Engineer: The target is the Carrier domain-containing protein from Acanthopleuribacteraceae, possibly just one domain of it: MRNVPELAALAERVEAIIRDNTDKDQSIPHNIPLIKEAGLDSLDMIETSFALEEFFGFQFSDQNAIESLADRLEEGMLIDETASLTPLGREMVQKRMPELAHVDLPDPLRMVELQQYYTVETFARLMREFYLAAPDTCPESGEAVVLDGFKIVTVESRRTVEVPTGDQLIEAWVTKTAEELKQRA

The starting minibinder is: SIMETFEHRLRIARSWFKGMSELAILNWRDAGLTGEALIEALEAIEKAYMNFVIAMEHAAERLKELNEEDGGDPADSEELQEIIEVLRALRDR

Backbone model:
């Protein structure tokens, strides 16, 4: 296994950041929708995104990966004429967001509704993707890359290591997933 | 740069506010509400966005003041002033 933070540790840190931003005294279950069930609004989600970027040192995408995938594919494959996810679109949501497997999603699910169901684990898995994408060695120094708590650093000089952006991670996932779907045809 | 971070954060925020507007339209249509109810919902979202823009402007003004008080890099103050002007222009539409 690569040296990445455990998903549970990431979820605990994400929860702590959300609680600090929203002044919530009580713990937030990691598997419940933040907007639909935990009382957050979209401003809370924006501020959470900024706080997560600041703490972890990552850059998120402003794009949704499912919409980006749909744009790469034939019209109507993932999102139908009513802006609802097709059966294939729902399969892609399950693939991209396995944490939602036990969330009670509406049927049909409109694409714009998906963000209403993001959980603590959703953000924890997003953070984990950045760690998984981090290089094994620093291209500038040649040093091994290690974890120092949640920081991604060079082993000896302890300098911050550049990682891919959220846009780059979405593009990589979209490219891979679109190719896989074309092979099924 | 300070400008690149600002532009990025604005794009994140706009994505969420766009989603709110799209949800408001869907919920309005599904519930069969009046056009007046839709306008009220969309105006509330626009007001929330403007309040967010105002908050960003005040934060940028504060950062610029701190940079100048602490003898910081004058180029940072120039970027912050540009950000303040962009945010003021957004308020004026």
């Amino acid at each position: 296994m690569r040296n990445v933070p455990e998903l549970a540790a990431l979820a605990e840190r994400v929860e702590a950041i959300i609680r600090d931003n929203t002044d919530k005294d009580q713990s937030i279950p990691h598997n419940i929708p933040l907007i639909k069930e935990a009382g957050l609004d979209s401003l809370d989600m924006i501020e959470t995104s900024f706080a997560l970027e600041e703490f972890f040192g990552f850059q998120f995408s402003d794009q949704n990966a499912i919409e980006s995938l749909a744009d790469r594919l034939e019209e109507g494959m993932l999102i139908d004429e009513t802006a609802s996810l097709t059966p294939l679109g729902r399969e892609m949501v399950q693939k991209r967001m396995p944490e939602l497997a036990h969330v009670d999603l509406p049927d049909p699910l409109r694409m714009v509704e998906l963000q209403q169901y993001y959980t603590v684990e959703t953000f924890a898995r997003l953070m984990r993707e950045f760690y998984l994408a981090a290089p094994d060695t620093c291209p500038e120094s040649g040093e091994a890359v290690v974890l120092d708590g949640f920081k991604i650093v060079t082993v000896e000089s302890r300098r911050t290591v550049e990682v891919p952006t959220g846009d780059q991670l979405i593009e990589a996932w979209v490219t891979k997933t679109a190719e896989e779907l074309k092979q099924r045809a | 740069s300070i400008m690149e971070t600002f532009e990025h954060r604005l794009r994140i925020a706009r994505s969420w506010f766009k989603g709110m507007s799209e949800l408001a339209i869907l919920n309005w249509r599904d519930a069969g509400l009046t056009g007046e109810a839709l306008i009220e919902a969309l105006e509330a979202i626009e007001k929330a966005y403007m309040n967010f823009v105002i908050a960003m402007e005040h934060a940028a003004e504060r950062l610029k003041e701190l940079n100048e008080e602490d003898g910081g890099d004058p180029a940072d103050s120039e970027e912050l002033q540009e950000i303040i002007e962009v945010l003021r222009a957004l308020r004026d539409r």

Analyst: All structures and binding effects here are inferred by computation, not observed.

Engineer: What happens with glutamine in place of Ile12, in the binder's first helix?

Analyst: It brings a large predicted loss. Ile12 rests against the target's Phe50, Phe60 and Asp62. Glutamine keeps Asp62 and hydrogen-bonds to the backbone of Phe60 and Ser61, but gives up the aromatic packing. The new bonds apparently cannot replace that hydrophobic contact.

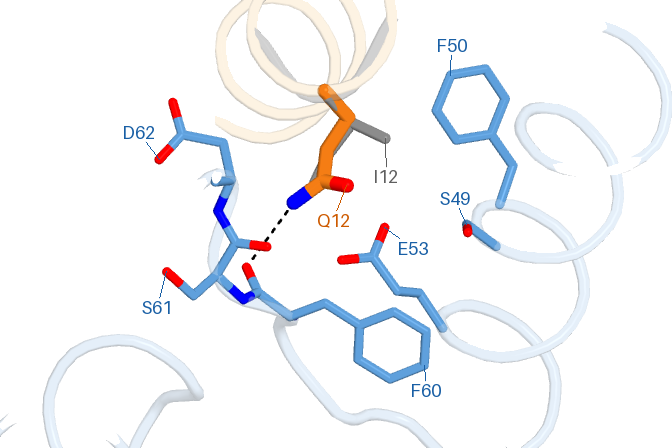
Glutamine in place of Ile12 near the target's Phe50, Phe60, Ser61 and Asp62, with the old side chain gray, the new one orange and target residues blue. Throughout, dashed lines are the polar contacts of just the one model drawn; the text counts only contacts that most of the models share.

Engineer: And isoleucine in place of Arg9, in the same helix?

Analyst: That is computed to be strongly unfavorable. Both side chains touch the target's Phe50, so the contacts don't explain it. Arginine's positive charge may matter near the target's Glu53 and Glu54.

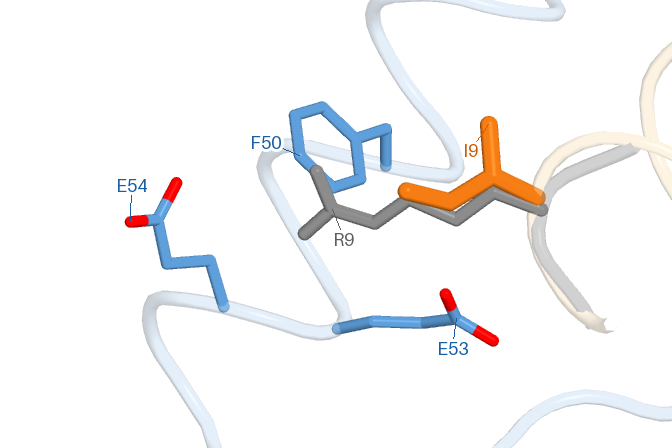
Isoleucine in place of Arg9, with the target's Phe50, Glu53 and Glu54.

Engineer: How does glutamate in place of Ile12 fare?

Analyst: The predicted loss is large. No reliable bound arrangement emerges, so the new contacts are unknown. A negative charge probably suits neither the target's phenylalanines nor its acidic Asp62.

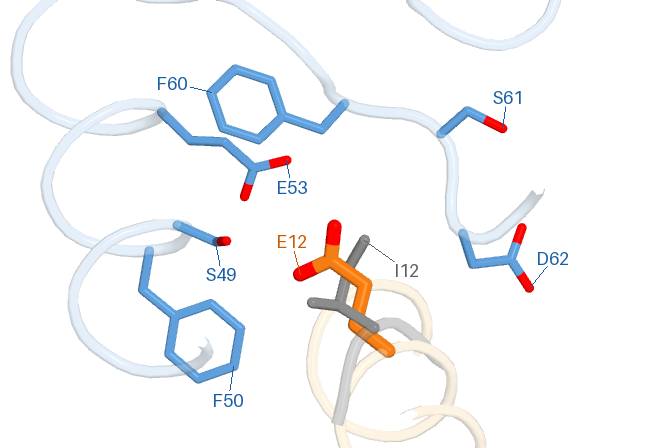
Glutamate in place of Ile12, overlaid on the earlier pose near the target's Phe50, Phe60 and Asp62.

Engineer: What about methionine in place of Ile12?

Analyst: A predicted loss, though milder than with the polar replacements. Methionine retains the target's Phe50, Phe60 and Asp62, and the binder's Arg9 even gains a salt bridge to the target's Glu53. The contacts leave the drop unexplained, but isoleucine's branched, less flexible shape may fit better.

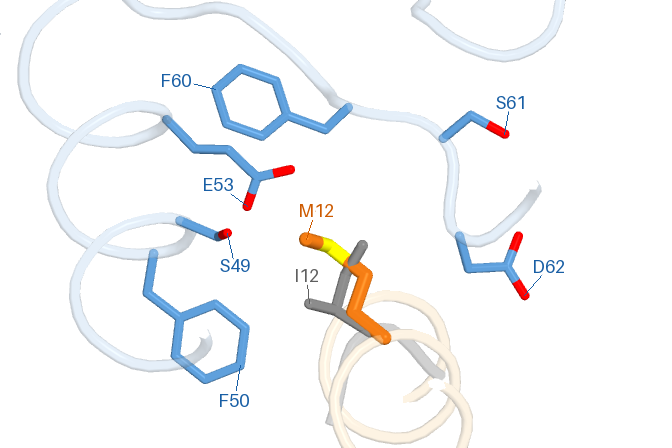
Methionine in place of Ile12, with the target's Phe50, Phe60 and Asp62.

Engineer: Further along the binder, what does tryptophan in place of Leu23 do?

Analyst: It is computed to be unfavorable. Leucine sits against the target's Val112, Glu113 and Gln116. Tryptophan hydrogen-bonds to Glu113 but loses Gln116. Elsewhere, the binder's Asp30 loses its salt bridge to the target's Arg110, and the binder's Ile12 and Ser15 each lose a contact. The bulky ring may shift the whole helix.

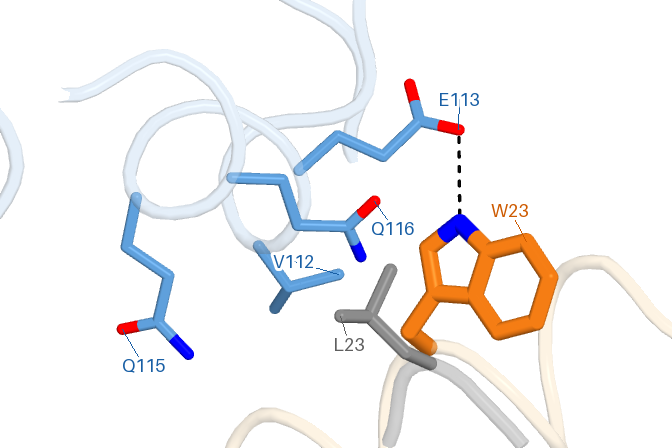
Tryptophan in place of Leu23, with the target's Val112, Glu113 and Gln116.

Engineer: How about threonine in place of the binder's Arg9?

Analyst: This candidate shows a large predicted loss, and its placement on the target is uncertain. Threonine has neither arginine's reach nor its charge, and either could matter.

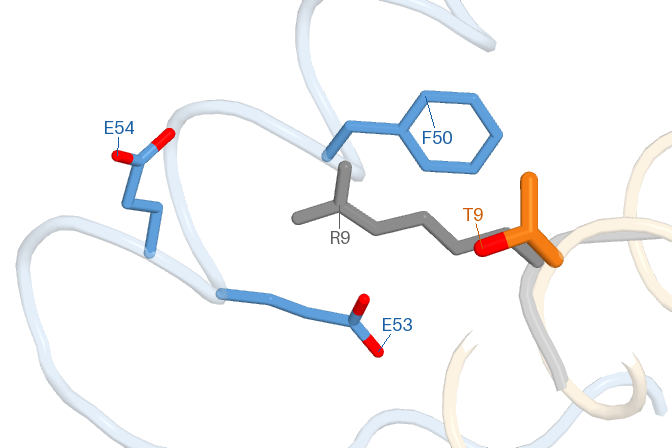
Threonine in place of Arg9, overlaid on the earlier pose near the target's Phe50, Glu53 and Glu54.

Engineer: What comes of arginine in place of the binder's Phe17?

Analyst: Essentially no predicted change, so the mutation isn't kept. Phenylalanine touches the target's Ile46, whereas arginine finds no lasting partner. The binder's Trp16 trades contact with the target's Ser42 for a hydrogen bond to Ser49. Phe17 seems dispensable, perhaps because other binder residues also cover Ile46.

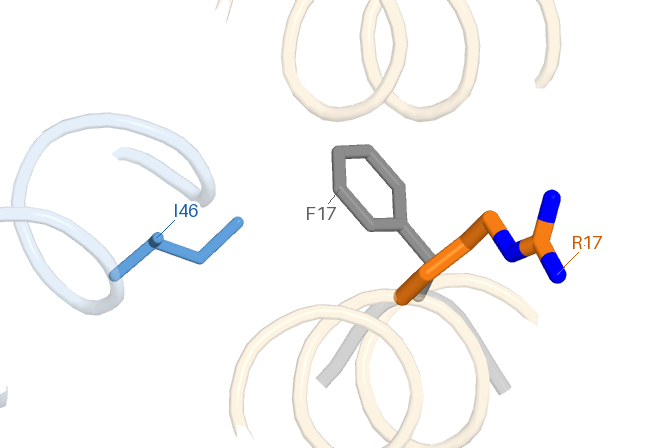
Arginine in place of Phe17, with the target's Ile46.

Engineer: And methionine in place of the binder's Arg9?

Analyst: It is computed to be very unfavorable, with no trustworthy model of the complex. Methionine is long but uncharged, suggesting that length alone is insufficient here.

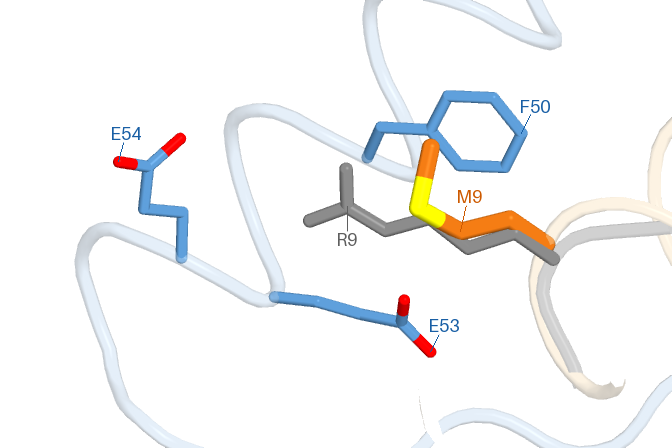
Methionine in place of Arg9, overlaid on the earlier pose near the target's Phe50, Glu53 and Glu54.

Engineer: What does asparagine in place of the binder's Ile12 give?

Analyst: A large predicted loss. Of isoleucine's target partners, the short amide keeps only Asp62, losing Phe50 and Phe60. This again suggests the site prefers a hydrophobic side chain.

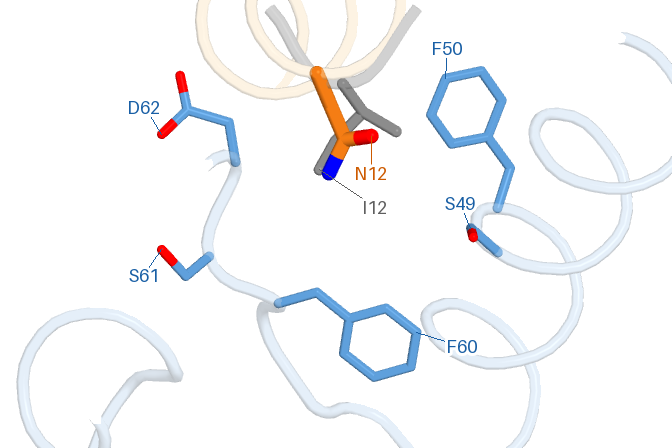
Asparagine in place of Ile12, with the target's Phe50, Phe60 and Asp62.

Engineer: Suppose there is serine in place of the binder's Arg9?

Analyst: Then the predicted loss is large too. Serine still touches the target's Phe50, so that contact alone seems inadequate. The binder's Ile12 also loses the target's Phe60, and its Ser15 loses a hydrogen bond to the backbone of the target's Asp62.

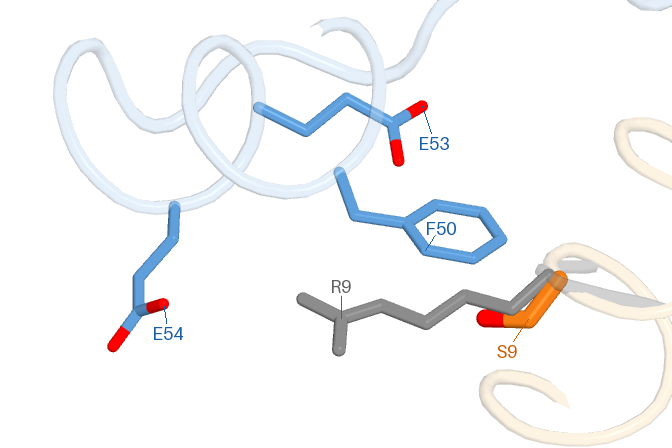
Serine in place of Arg9, with the target's Phe50, Glu53 and Glu54.

Engineer: What about asparagine in place of His8, in the binder's first helix?

Analyst: That gives a predicted gain and becomes the best design so far. Like histidine, asparagine hydrogen-bonds to the target's Glu53 and touches Gln59, but it adds a hydrogen bond to the backbone of Phe60. The binder's Arg9 now forms salt bridges with the target's Glu53 and Glu54. The smaller amide may let this end of the helix settle more snugly.

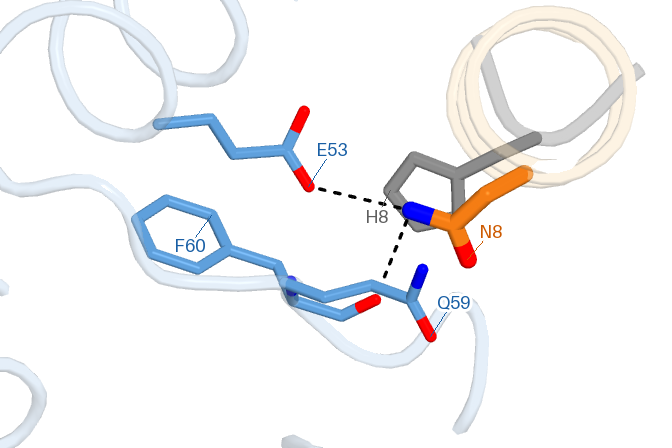
Asparagine in place of His8, with the target's Glu53, Gln59 and Phe60.

Engineer: With Asn8 carried forward, how does lysine in place of Arg9 compare?

Analyst: It is computed to be unfavorable. Lysine keeps the target's Phe50 but makes neither salt bridge, and the binder's Asn8 loses its backbone hydrogen bond. Charge alone seems insufficient, perhaps because arginine's broad guanidinium group engages the glutamates more readily.

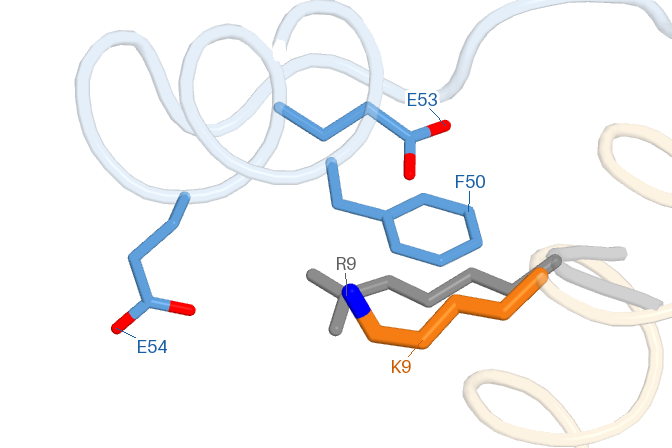
Lysine in place of Arg9, with the target's Phe50, Glu53 and Glu54.

Engineer: And isoleucine in place of Leu26, later in that helix?

Analyst: The predicted effect is about neutral, so leucine stays. In the best design so far it touches the target's Arg110 and Glu113, while isoleucine touches only Arg110. The Glu113 contact appears to add little.

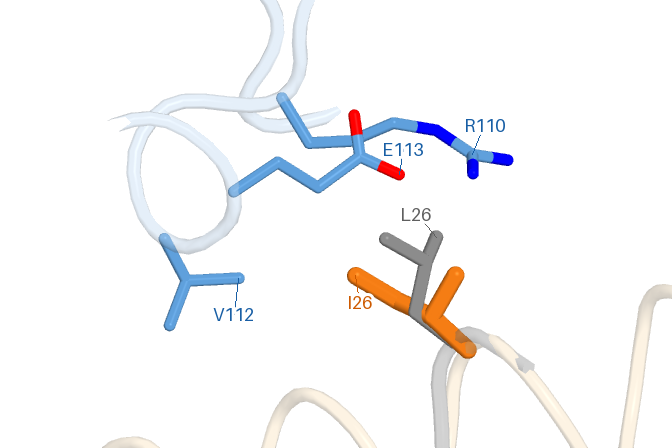
Isoleucine in place of Leu26, with the target's Arg110, Val112 and Glu113.

Engineer: What does methionine in place of Arg9 do now that the binder has Asn8?

Analyst: A large predicted loss follows, again without a dependable bound arrangement. Methionine cannot form arginine's salt bridges to the target's Glu53 and Glu54, and Asn8 does not appear to compensate.

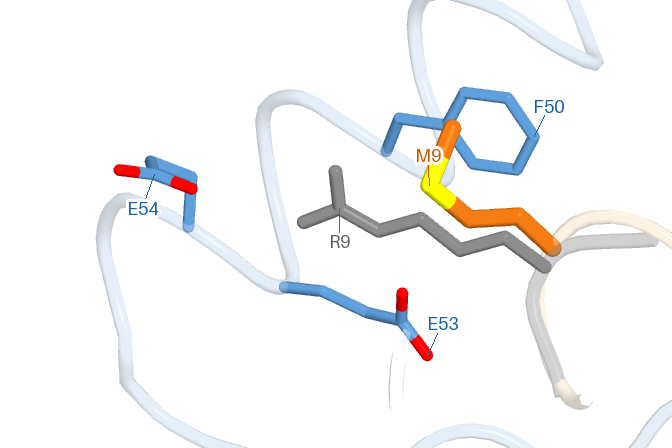
Methionine in place of Arg9 in the Asn8 binder, overlaid on the earlier pose near the target's Phe50, Glu53 and Glu54.

Engineer: How does glutamine in place of Leu66, in the binder's second helix, fare?

Analyst: It is computed to be favorable, and is kept. Leucine has no consistent target partner, whereas glutamine hydrogen-bonds to the target's Glu54. The binder's Lys47 gains a salt bridge to the target's Asp41, and its Asn51 engages the target's Ser42 and Leu43. Meanwhile, the binder's Arg9 loses the target's Glu54, and its Ile12 and Ser15 lose the target's Asp62. The gain may therefore reflect broader engagement of the second helix.

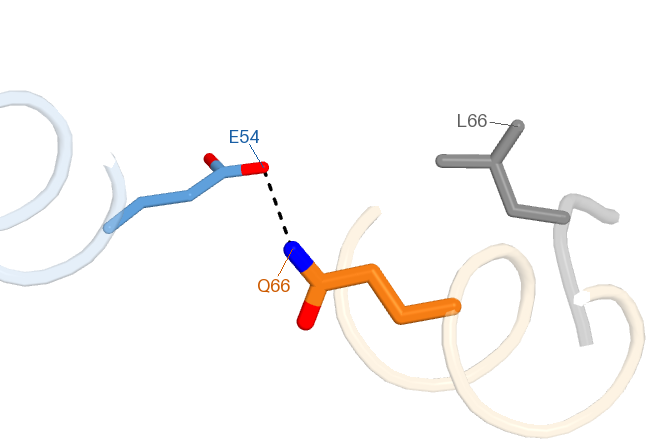
Glutamine in place of Leu66 beside the target's Glu54, with the old binder overlaid on the new pose.

Engineer: Which design is best overall?

Analyst: The one with Asn8 and Gln66, a large predicted gain over the start, with a confidently modelled interface: SIMETFENRLRIARSWFKGMSELAILNWRDAGLTGEALIEALEAIEKAYMNFVIAMEHAAERLKEQNEEDGGDPADSEELQEIIEVLRALRDR

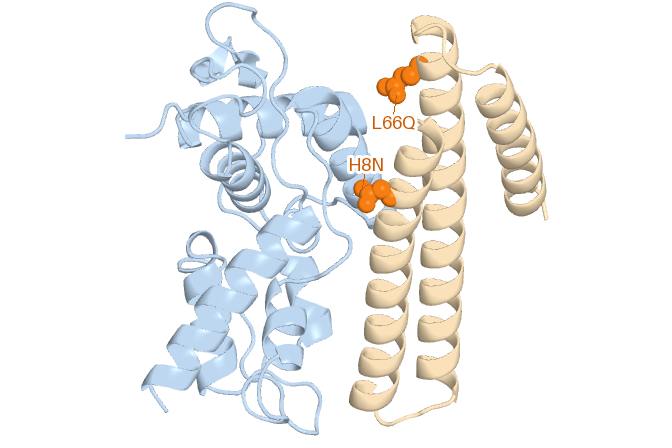
The final complex, with the target pale blue, the binder pale orange and the changed side chains, Asn8 and Gln66, as orange spheres.

Engineer: What does this target want from a binder?

Analyst: The predictions favor hydrophobic packing bordered by polar partners for its acidic residues. On the binder, they favor isoleucine at 12 against the target's Phe50, arginine at 9 reaching Phe50 and Glu53, asparagine at 8 bonding to Glu53, Gln59 and the Phe60 backbone, and glutamine at 66 meeting Glu54.

The binder's Trp16 nestles among the target's Ile35, Met45, Ile46, Gln115 and Tyr118, and its Lys47, Arg62 and Asp30 pair with the target's Asp41, Glu54 and Arg110, respectively, though no candidate tests these positions. Binder positions 17 and 26 tolerate the replacements tried. The predictions argue against polar or acidic side chains at 12, giving up arginine at 9, and exchanging the compact Leu23 for bulky tryptophan.